# Editing a minibinder against a MoeZ-like sulfurtransferase

The target is a MoeZ-like sulfurtransferase from Campylobacterales, possibly one domain of the full protein. Its binding site spans several strands and the segments near both ends of the chain.

Target sequence: MSDKIPANVAVIDVRSATEYANGHIKGAINIEAGKLSATEFAAKLPKGKVVIMNCSAGGRSMEAFLKLKNAKVDVSKIFYFDANIKCDKSGTCEIKVNEPLG

Starting binder, 69 residues: MIVELEIEHHIKKGIDYVILRSLKDRYLALLLLPDGTAYARENEAEGKTPEEAIEKAEKYYKERGLIPN

A model of the two together, with the target as the first chain:
């Protein structure tokens, strides 16, 4: 049983398959959102869960979120980490949350 | 912060938090915001328990207008 990601949450790694293979959040699902239309991406997302997307610096996750929102997909349970996340192949991650401007 | 991520989902007074656990008895409360961000300030949303992390985050975010009072 994975105690790292609860059953009502899904973590979606929106990076490339190569980046994912080089290290990712344990239990994250890789869906390279940049290669998909909004409809294709939405169809791949788990239903009935809080979805939290990540990439390395937050930019691709934000773009994936906006792609869904601009296509009028219901994004009320879809979020992205506002943080730099770097994981190695052993599964150890460093997280540095972004600093606001003031 | 070097972590083995353990994620918890908490709802308090209708506000959603995601809790990240570090390897050393520390918890970071990420606020799930309507604009899609899972947001935190490390020094303002950290605690020794999930409840303490949420409590600190709630106080900080209310003071900044990020969540209702």
């Amino acid at each position: 049983m994975s105690d790292k990601i609860p059953a009502n949450v899904a973590v979606i790694d929106v990076r490339s398959a190569t980046e994912y293979a080089n290290g990712h959040i344990k239990g994250a699902i890789n869906i390279e959102a940049g290669k998909l239309s909004a409809t294709e991406f939405a169809a791949k997302l788990p239903k009935g869960k809080v979805v939290i997307m990540n990439c390395s610096a937050g930019g691709r996750s934000m773009e994936a979120f906006l792609k869904l929102k601009n296509a009028k997909v219901d994004v009320s349970k879809i979020f992205y980490f506002d943080a730099n996340i770097k994981c190695d192949k052993s599964g150890t991650c460093e997280i540095k949350v972004n600093e606001p401007l003031g | 912060m070097i972590v083995e991520l353990e994620i918890e989902h908490h709802i308090k007074k209708g506000i959603d938090y995601v809790i990240l656990r570090s390897l050393k008895d520390r918890y970071l409360a990420l606020l799930l915001l309507p604009d899609g961000t899972a947001y935190a300030r490390e020094n303002e949303a950290e605690g020794k328990t999930p409840e303490e992390a949420i409590e600190k985050a709630e106080k900080y975010y209310k003071e900044r207008g990020l969540i209702p009072n």

The starting binder makes backbone hydrogen bonds in three places: its opening loop meets target Cys93 and Ile95, its first strand meets target Lys4, and its fourth strand meets target Tyr80 and Asp82.

Each step edits the reference, meaning the best binder so far. All structures and outcomes here come from computation, and none has been checked in the lab.

## 1. What does Ile7→Tyr/Leu32→Phe do?

Result: Computed binding drops sharply, and no reliable pose emerges.

In the reference, Ile7 bonds through its backbone to target Lys4 and rests on Ile5 and Pro6, while Leu32 lies against target Phe79. Either aromatic ring may be too bulky for its spot.

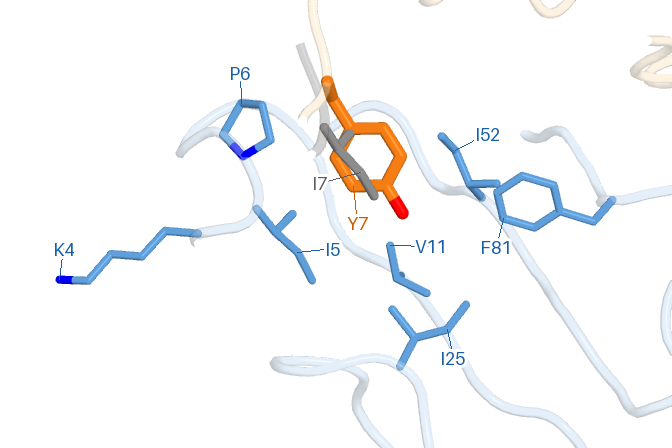
Ile7→Tyr near target Lys4, Ile5 and Pro6, with the old side chain gray, the new one orange and target residues blue. Here and below, any dashes link polar atoms that lie close in one sampled model; some don't hold up in repeat predictions, and the text doesn't count them.

## 2. How does Glu8→Lys/Leu33→Tyr fare?

Result: Computed binding falls steeply, leaving the binder's placement uncertain.

Both original strand residues only graze the target, Glu8 at Pro6 and Leu33 at Phe79. Such light contacts don't explain the loss.

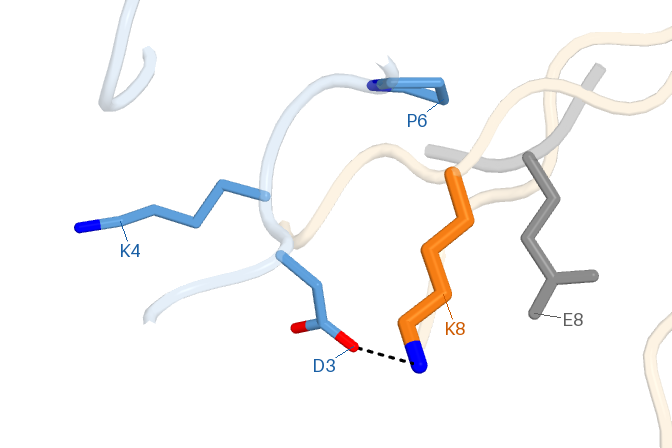
Glu8→Lys beside target Asp3, Lys4 and Pro6.

## 3. What happens with Leu5→Ile/Ala38→Asp?

Result: There is a large fall in computed binding and no dependable pose.

Leu5 originally sits against target Ile25 and Ile95. Ala38 makes backbone bonds to target Tyr80 and Asp82 and touches Phe81. Aspartate would put a charge beside that ring, a plausible cost, though the reshaped side chain at position 5 may contribute.

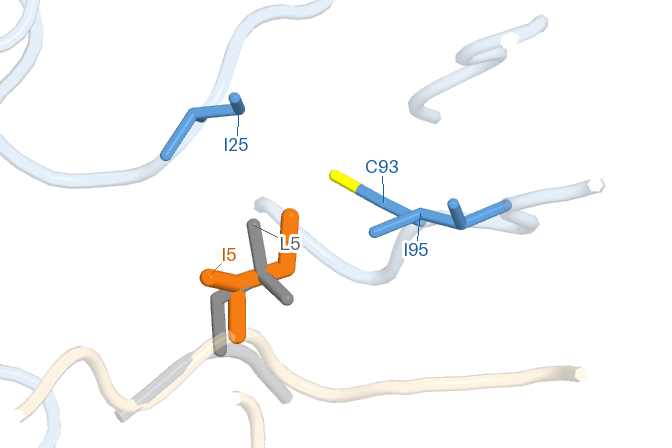
Leu5→Ile near target Ile25, Cys93 and Ile95.

## 4. What about Met1→Val/Glu42→Val?

Result: Computed binding goes down, and the pose is uncertain.

Both positions lie in loops. In the reference, Met1 makes a backbone bond to target Ile95, and Glu42 leans on target Val97. Without a trustworthy pose, the cause stays open.

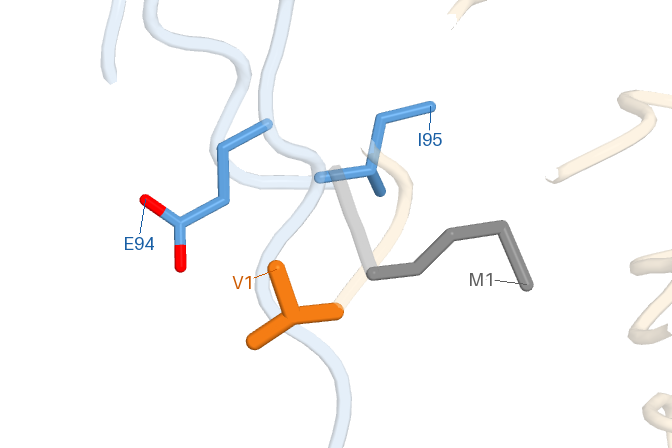
Met1→Val beside target Glu94 and Ile95.

## 5. Where does Val18→Ile/Tyr39→Arg lead?

Result: Computed binding goes up, and this design becomes the reference.

On the second strand, Ile18 keeps valine's contact with target Ile52. On the fourth, Tyr39 only brushed target Asp82, whereas Arg39 reaches Pro100. Binder Arg41 also gains a salt bridge to target Glu99. Extra positive charge probably suits this acidic patch, but the larger hydrophobic residue at 18 could help too.

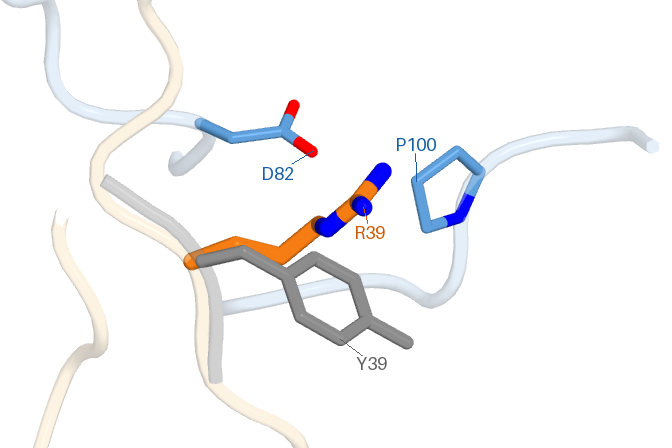
Tyr39→Arg near target Asp82 and Pro100.

## 6. What does Val3→Met/Glu4→Ile change?

Result: Computed binding rises, so both edits carry forward.

The opening loop shifts its pairing by one residue. Ile4 takes over Val3's backbone bond to target Cys93 and its packing against Ile95, where Glu4 had no stable contact in the previous reference. Met3 moves to target Thr92, and binder Ile2 replaces Met1 as the backbone partner of target Ile95. A hydrophobic residue at 4 seems to favor this arrangement.

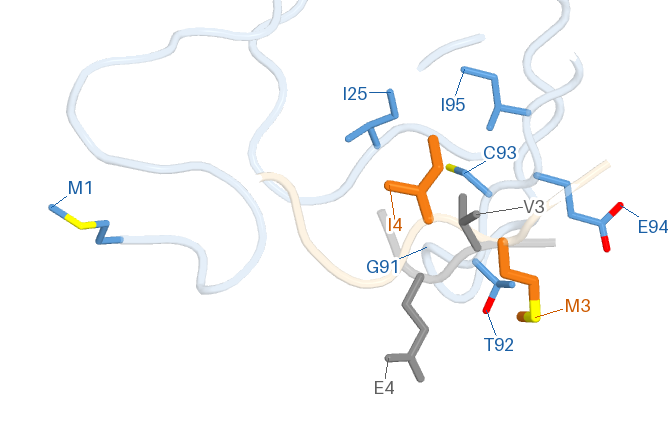
Val3→Met/Glu4→Ile along target Thr92, Cys93, Glu94 and Ile95.

## 7. How does His9→Phe/Leu20→Met turn out?

Result: Computed binding goes down a long way.

On the first strand, Phe9 gives up histidine's hydrogen bond to target Asn8 and spreads over Ile5, Pro6, Val9, Val11 and Ile52. Met20, on the second, adds target Phe81 to leucine's contact with Ile95. Yet binder Ile7 loses its backbone bond and packing, suggesting that the new contacts displace the first strand.

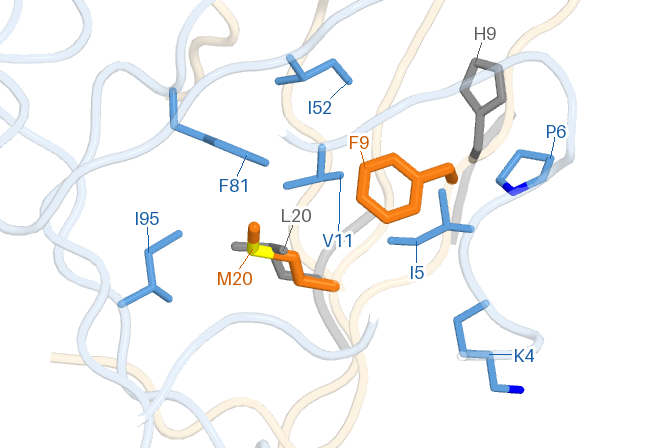
His9→Phe/Leu20→Met near target Pro6, Ile52, Phe81 and Ile95, with the old binder laid onto the new pose.

## 8. What follows from Thr37→Tyr/Arg41→Asn?

Result: Computed binding declines.

Tyr37 lies against target Tyr80 and Asp82, as threonine did. In the following loop, Arg41 only skims target Val97 in this reference, and Asn41 makes faint contacts there and with Glu99 to Leu101. Losing positive charge near target Glu99 may matter, but the contacts give no clear answer.

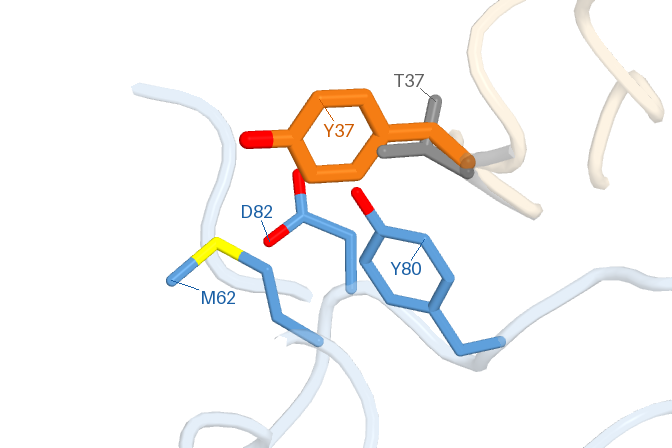
Thr37→Tyr near target Met62, Tyr80 and Asp82.

## 9. What is the effect of Met1→Asp/Met3→Glu?

Result: Computed binding holds about level, and the reference stays.

Asp1 keeps methionine's contacts with target Glu94 and Lys96, loses Ile95, and brings a like charge close to Glu94. Glu3 still touches target Thr92. These two loop side chains appear to tolerate substitution.

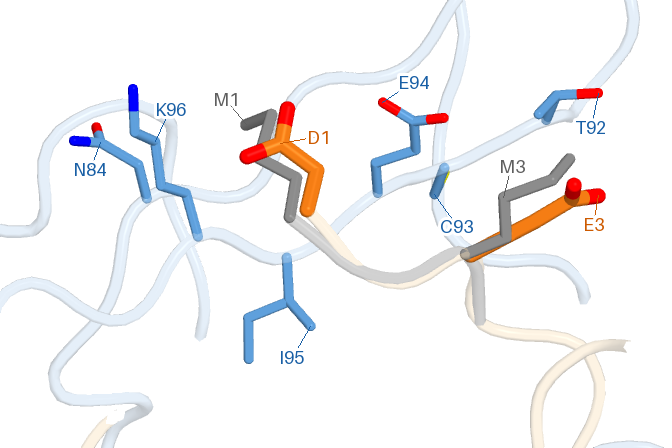
Met1→Asp/Met3→Glu along target Thr92, Glu94, Ile95 and Lys96.

## 10. How does Ile4→Glu/Arg39→Lys compare?

Result: Computed binding is lower.

Glu4 forms a salt bridge with target Lys4 but gives up isoleucine's hold on Cys93 and Ile95, and the loop slips back to its original pairing. Lys39 keeps the salt bridge that Arg39 makes to target Asp82 in this reference, but misses Pro100. The slip supports the reading of step 6, although either edit could account for the decline.

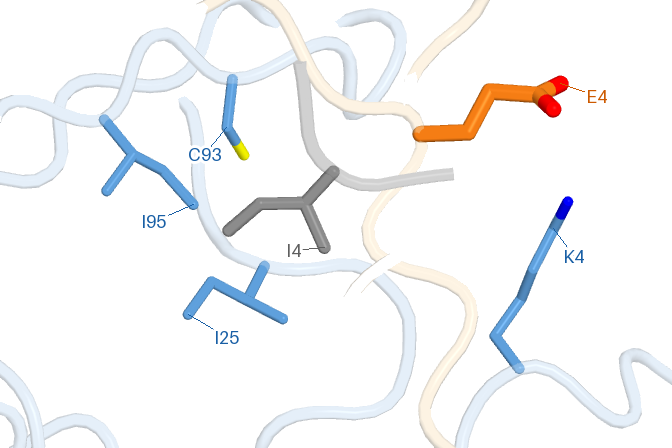
Ile4→Glu near target Lys4, Ile25, Cys93 and Ile95.

## 11. What comes of Met1→Lys/Ala38→Leu?

Result: Computed binding goes down.

Of methionine's target partners, Lys1 retains only Glu94. Leu38 reaches beyond target Phe81 to Ile52, Phe79 and Tyr80, but loses alanine's backbone bond to Asp82. The bigger side chain may pry the paired strands apart.

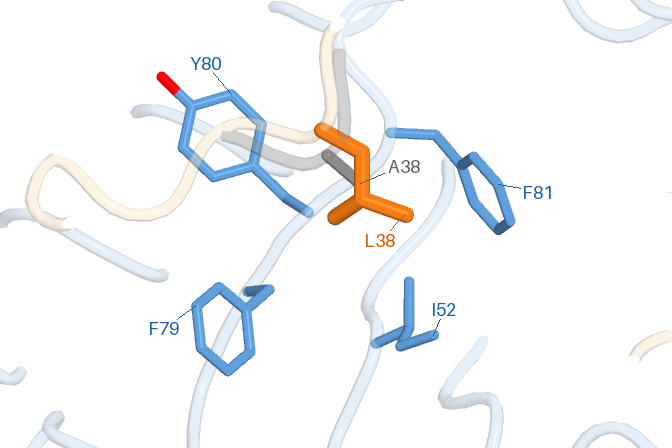
Ala38→Leu among target Ile52, Phe79, Tyr80 and Phe81.

## 12. What does Leu5→Asn/Ile7→Val do?

Result: Computed binding suffers a large drop.

Leu5 by now only grazes target Lys4, and Asn5 finds no lasting partner. Val7 still touches target Pro6 but loses Ile5 and the backbone bond to Lys4. Binder Leu20 also leaves target Ile95. A polar residue and a shorter one together probably loosen the first strand.

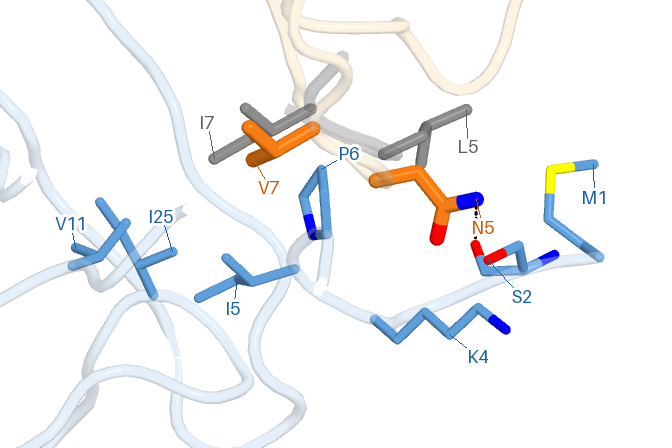
Leu5→Asn/Ile7→Val near target Lys4, Ile5, Pro6 and Ile25.

## 13. What happens with Glu6→Arg/Ile18→Thr?

Result: Computed binding falls heavily.

Glu6 lay against target Lys4, whereas Arg6 only brushes the target's Met1 and Ser2. Neighboring Ile7 on the binder loses its backbone bond and packing, perhaps because arginine and lysine repel. Thr18 still meets target Ile52, but offers it a more polar surface.

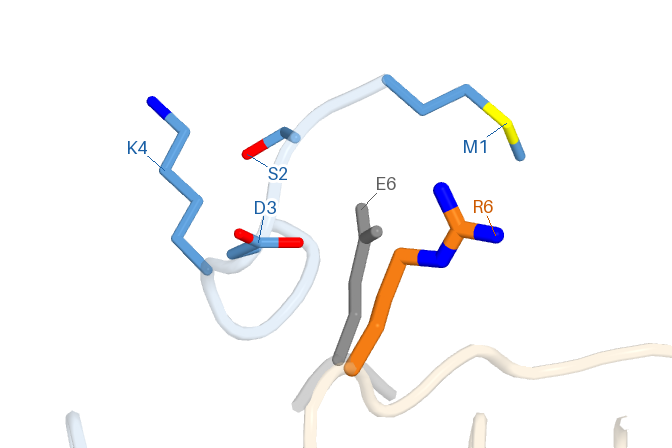
Glu6→Arg beside target Met1, Ser2, Asp3 and Lys4.

## 14. How does Glu8→Val/Ala38→Lys fare?

Result: Computed binding plunges, with no credible pose.

Glu8 has only a glancing contact with target Pro6, while Ala38 sits within the strand pairing, against target Phe81. Long, charged lysine probably fits poorly there. However, both steps that alter Glu8 lose the pose, so that position may matter too.

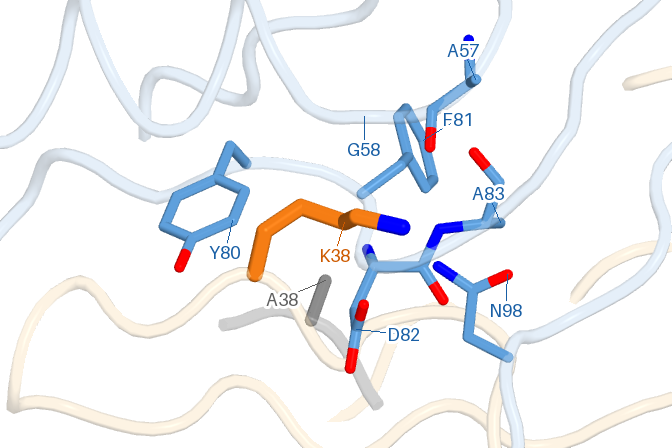
Ala38→Lys near target Tyr80, Phe81 and Asp82, with the variant laid onto the earlier design's pose.

## 15. What about Glu6→Tyr/Thr37→Ile?

Result: Computed binding is much lower.

Tyr6 still meets target Lys4, and Ile37 still meets target Tyr80 and Asp82. Removing the negative charge beside that lysine could contribute, but the modest contact changes don't account for such a drop.

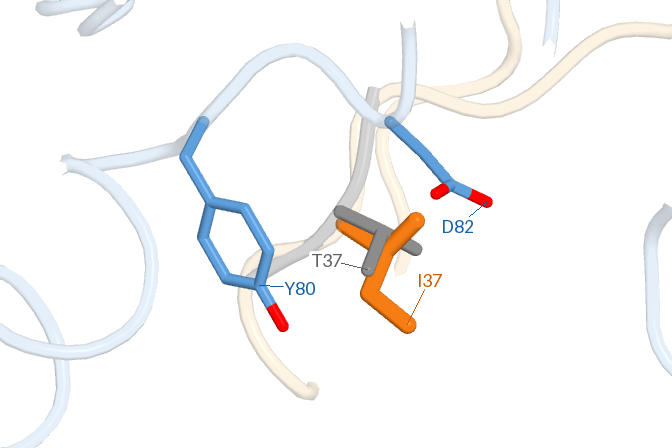
Thr37→Ile beside target Tyr80 and Asp82.

## 16. Where does His9→Lys/Ile18→Leu lead?

Result: Computed binding goes down sharply.

Lys9 trades histidine's target partners, Asn8 and Val9, for Val50. Leu18 keeps target Ile52 and adds Phe81. Meanwhile, the opening loop loses its backbone bonds to target Cys93 and Ile95, so the disturbance seems to spread across the interface.

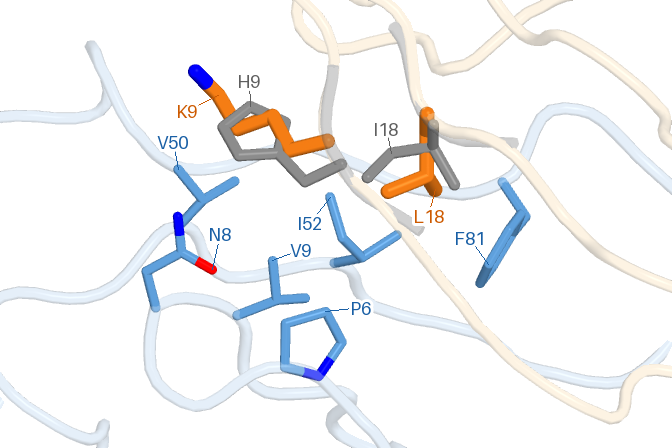
His9→Lys/Ile18→Leu near target Asn8, Val9, Val50, Ile52 and Phe81.

## 17. What is the effect of Ile4→Glu/Ala38→Pro?

Result: Computed binding falls far, and no convincing pose remains.

Glu4 removes the hydrophobic side chain that lay on target Ile95. Proline lacks a backbone NH, so it cannot reproduce Ala38's pairing with target Tyr80 and Asp82. Two anchors are probably disrupted at once.

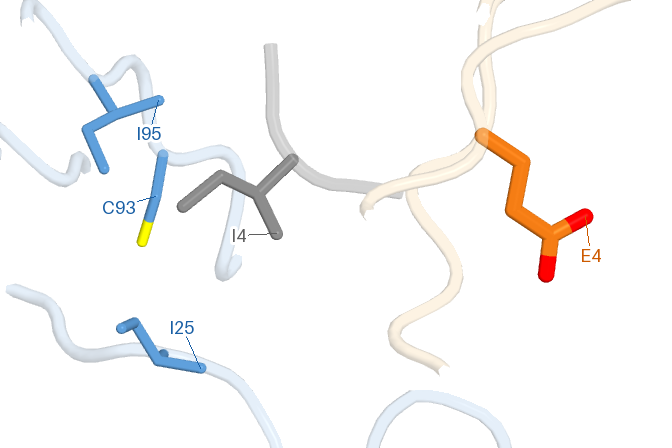
Ile4→Glu near target Ile25, Cys93 and Ile95, with the variant laid onto the earlier design's pose.

## 18. What does Met3→Val/Leu20→Val change?

Result: Computed binding goes up, making this the new reference.

Val3 rests on target Glu94 instead of Thr92, and Val20 largely withdraws from target Ile95. Binder Ile4 gains packing against target Ile25, Cys93 and Glu94. The smaller side chains may let it settle closer, though their contributions can't be separated.

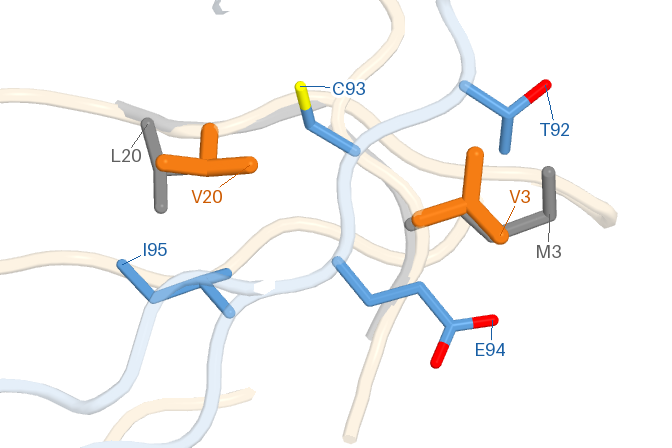
Met3→Val/Leu20→Val near target Thr92, Cys93, Glu94 and Ile95.

## What this target wants from a binder

The best design comes from step 18. It carries Glu4→Ile/Val18→Ile/Leu20→Val/Tyr39→Arg, with position 3 back at valine. Its computed binding is far above the start's, and its interface is confidently predicted.

Final binder: MIVILEIEHHIKKGIDYIIVRSLKDRYLALLLLPDGTARARENEAEGKTPEEAIEKAEKYYKERGLIPN

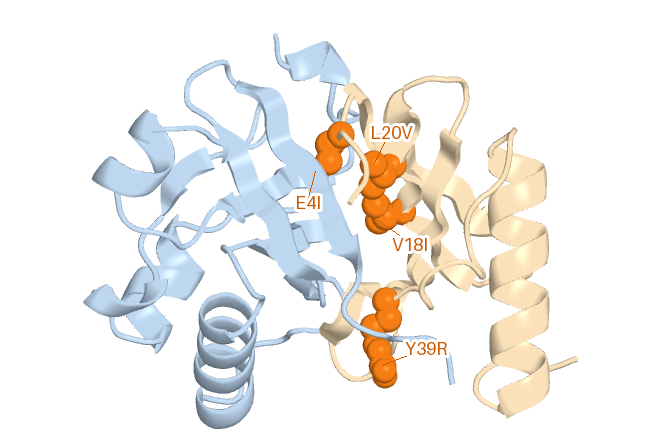
The final complex, with the target pale blue, the binder pale orange and side chains that differ from the start as orange spheres.

Because every step paired two edits, preferences at single positions are inferences. The predictions favor keeping three regions of backbone pairing: binder Ile2 and Ile4 with target Ile95 and Cys93, binder Ile7 with target Lys4, and binder Gly36 and Ala38 with target Tyr80 and Asp82.

Around these anchors, they favor closely fitted hydrophobic side chains: isoleucine at binder positions 4, 7 and 18, a compact valine at 20, and a small alanine at 38. Among polar residues, they favor binder Glu6 beside target Lys4, His9 bonded to target Asn8, and arginines at 39 and 41 near target Asp82 and Glu99. Binder positions 1 and 3 look more forgiving.

The models argue against bulk, charge or proline at binder position 38, glutamate at 4, and extra packing that costs a backbone bond.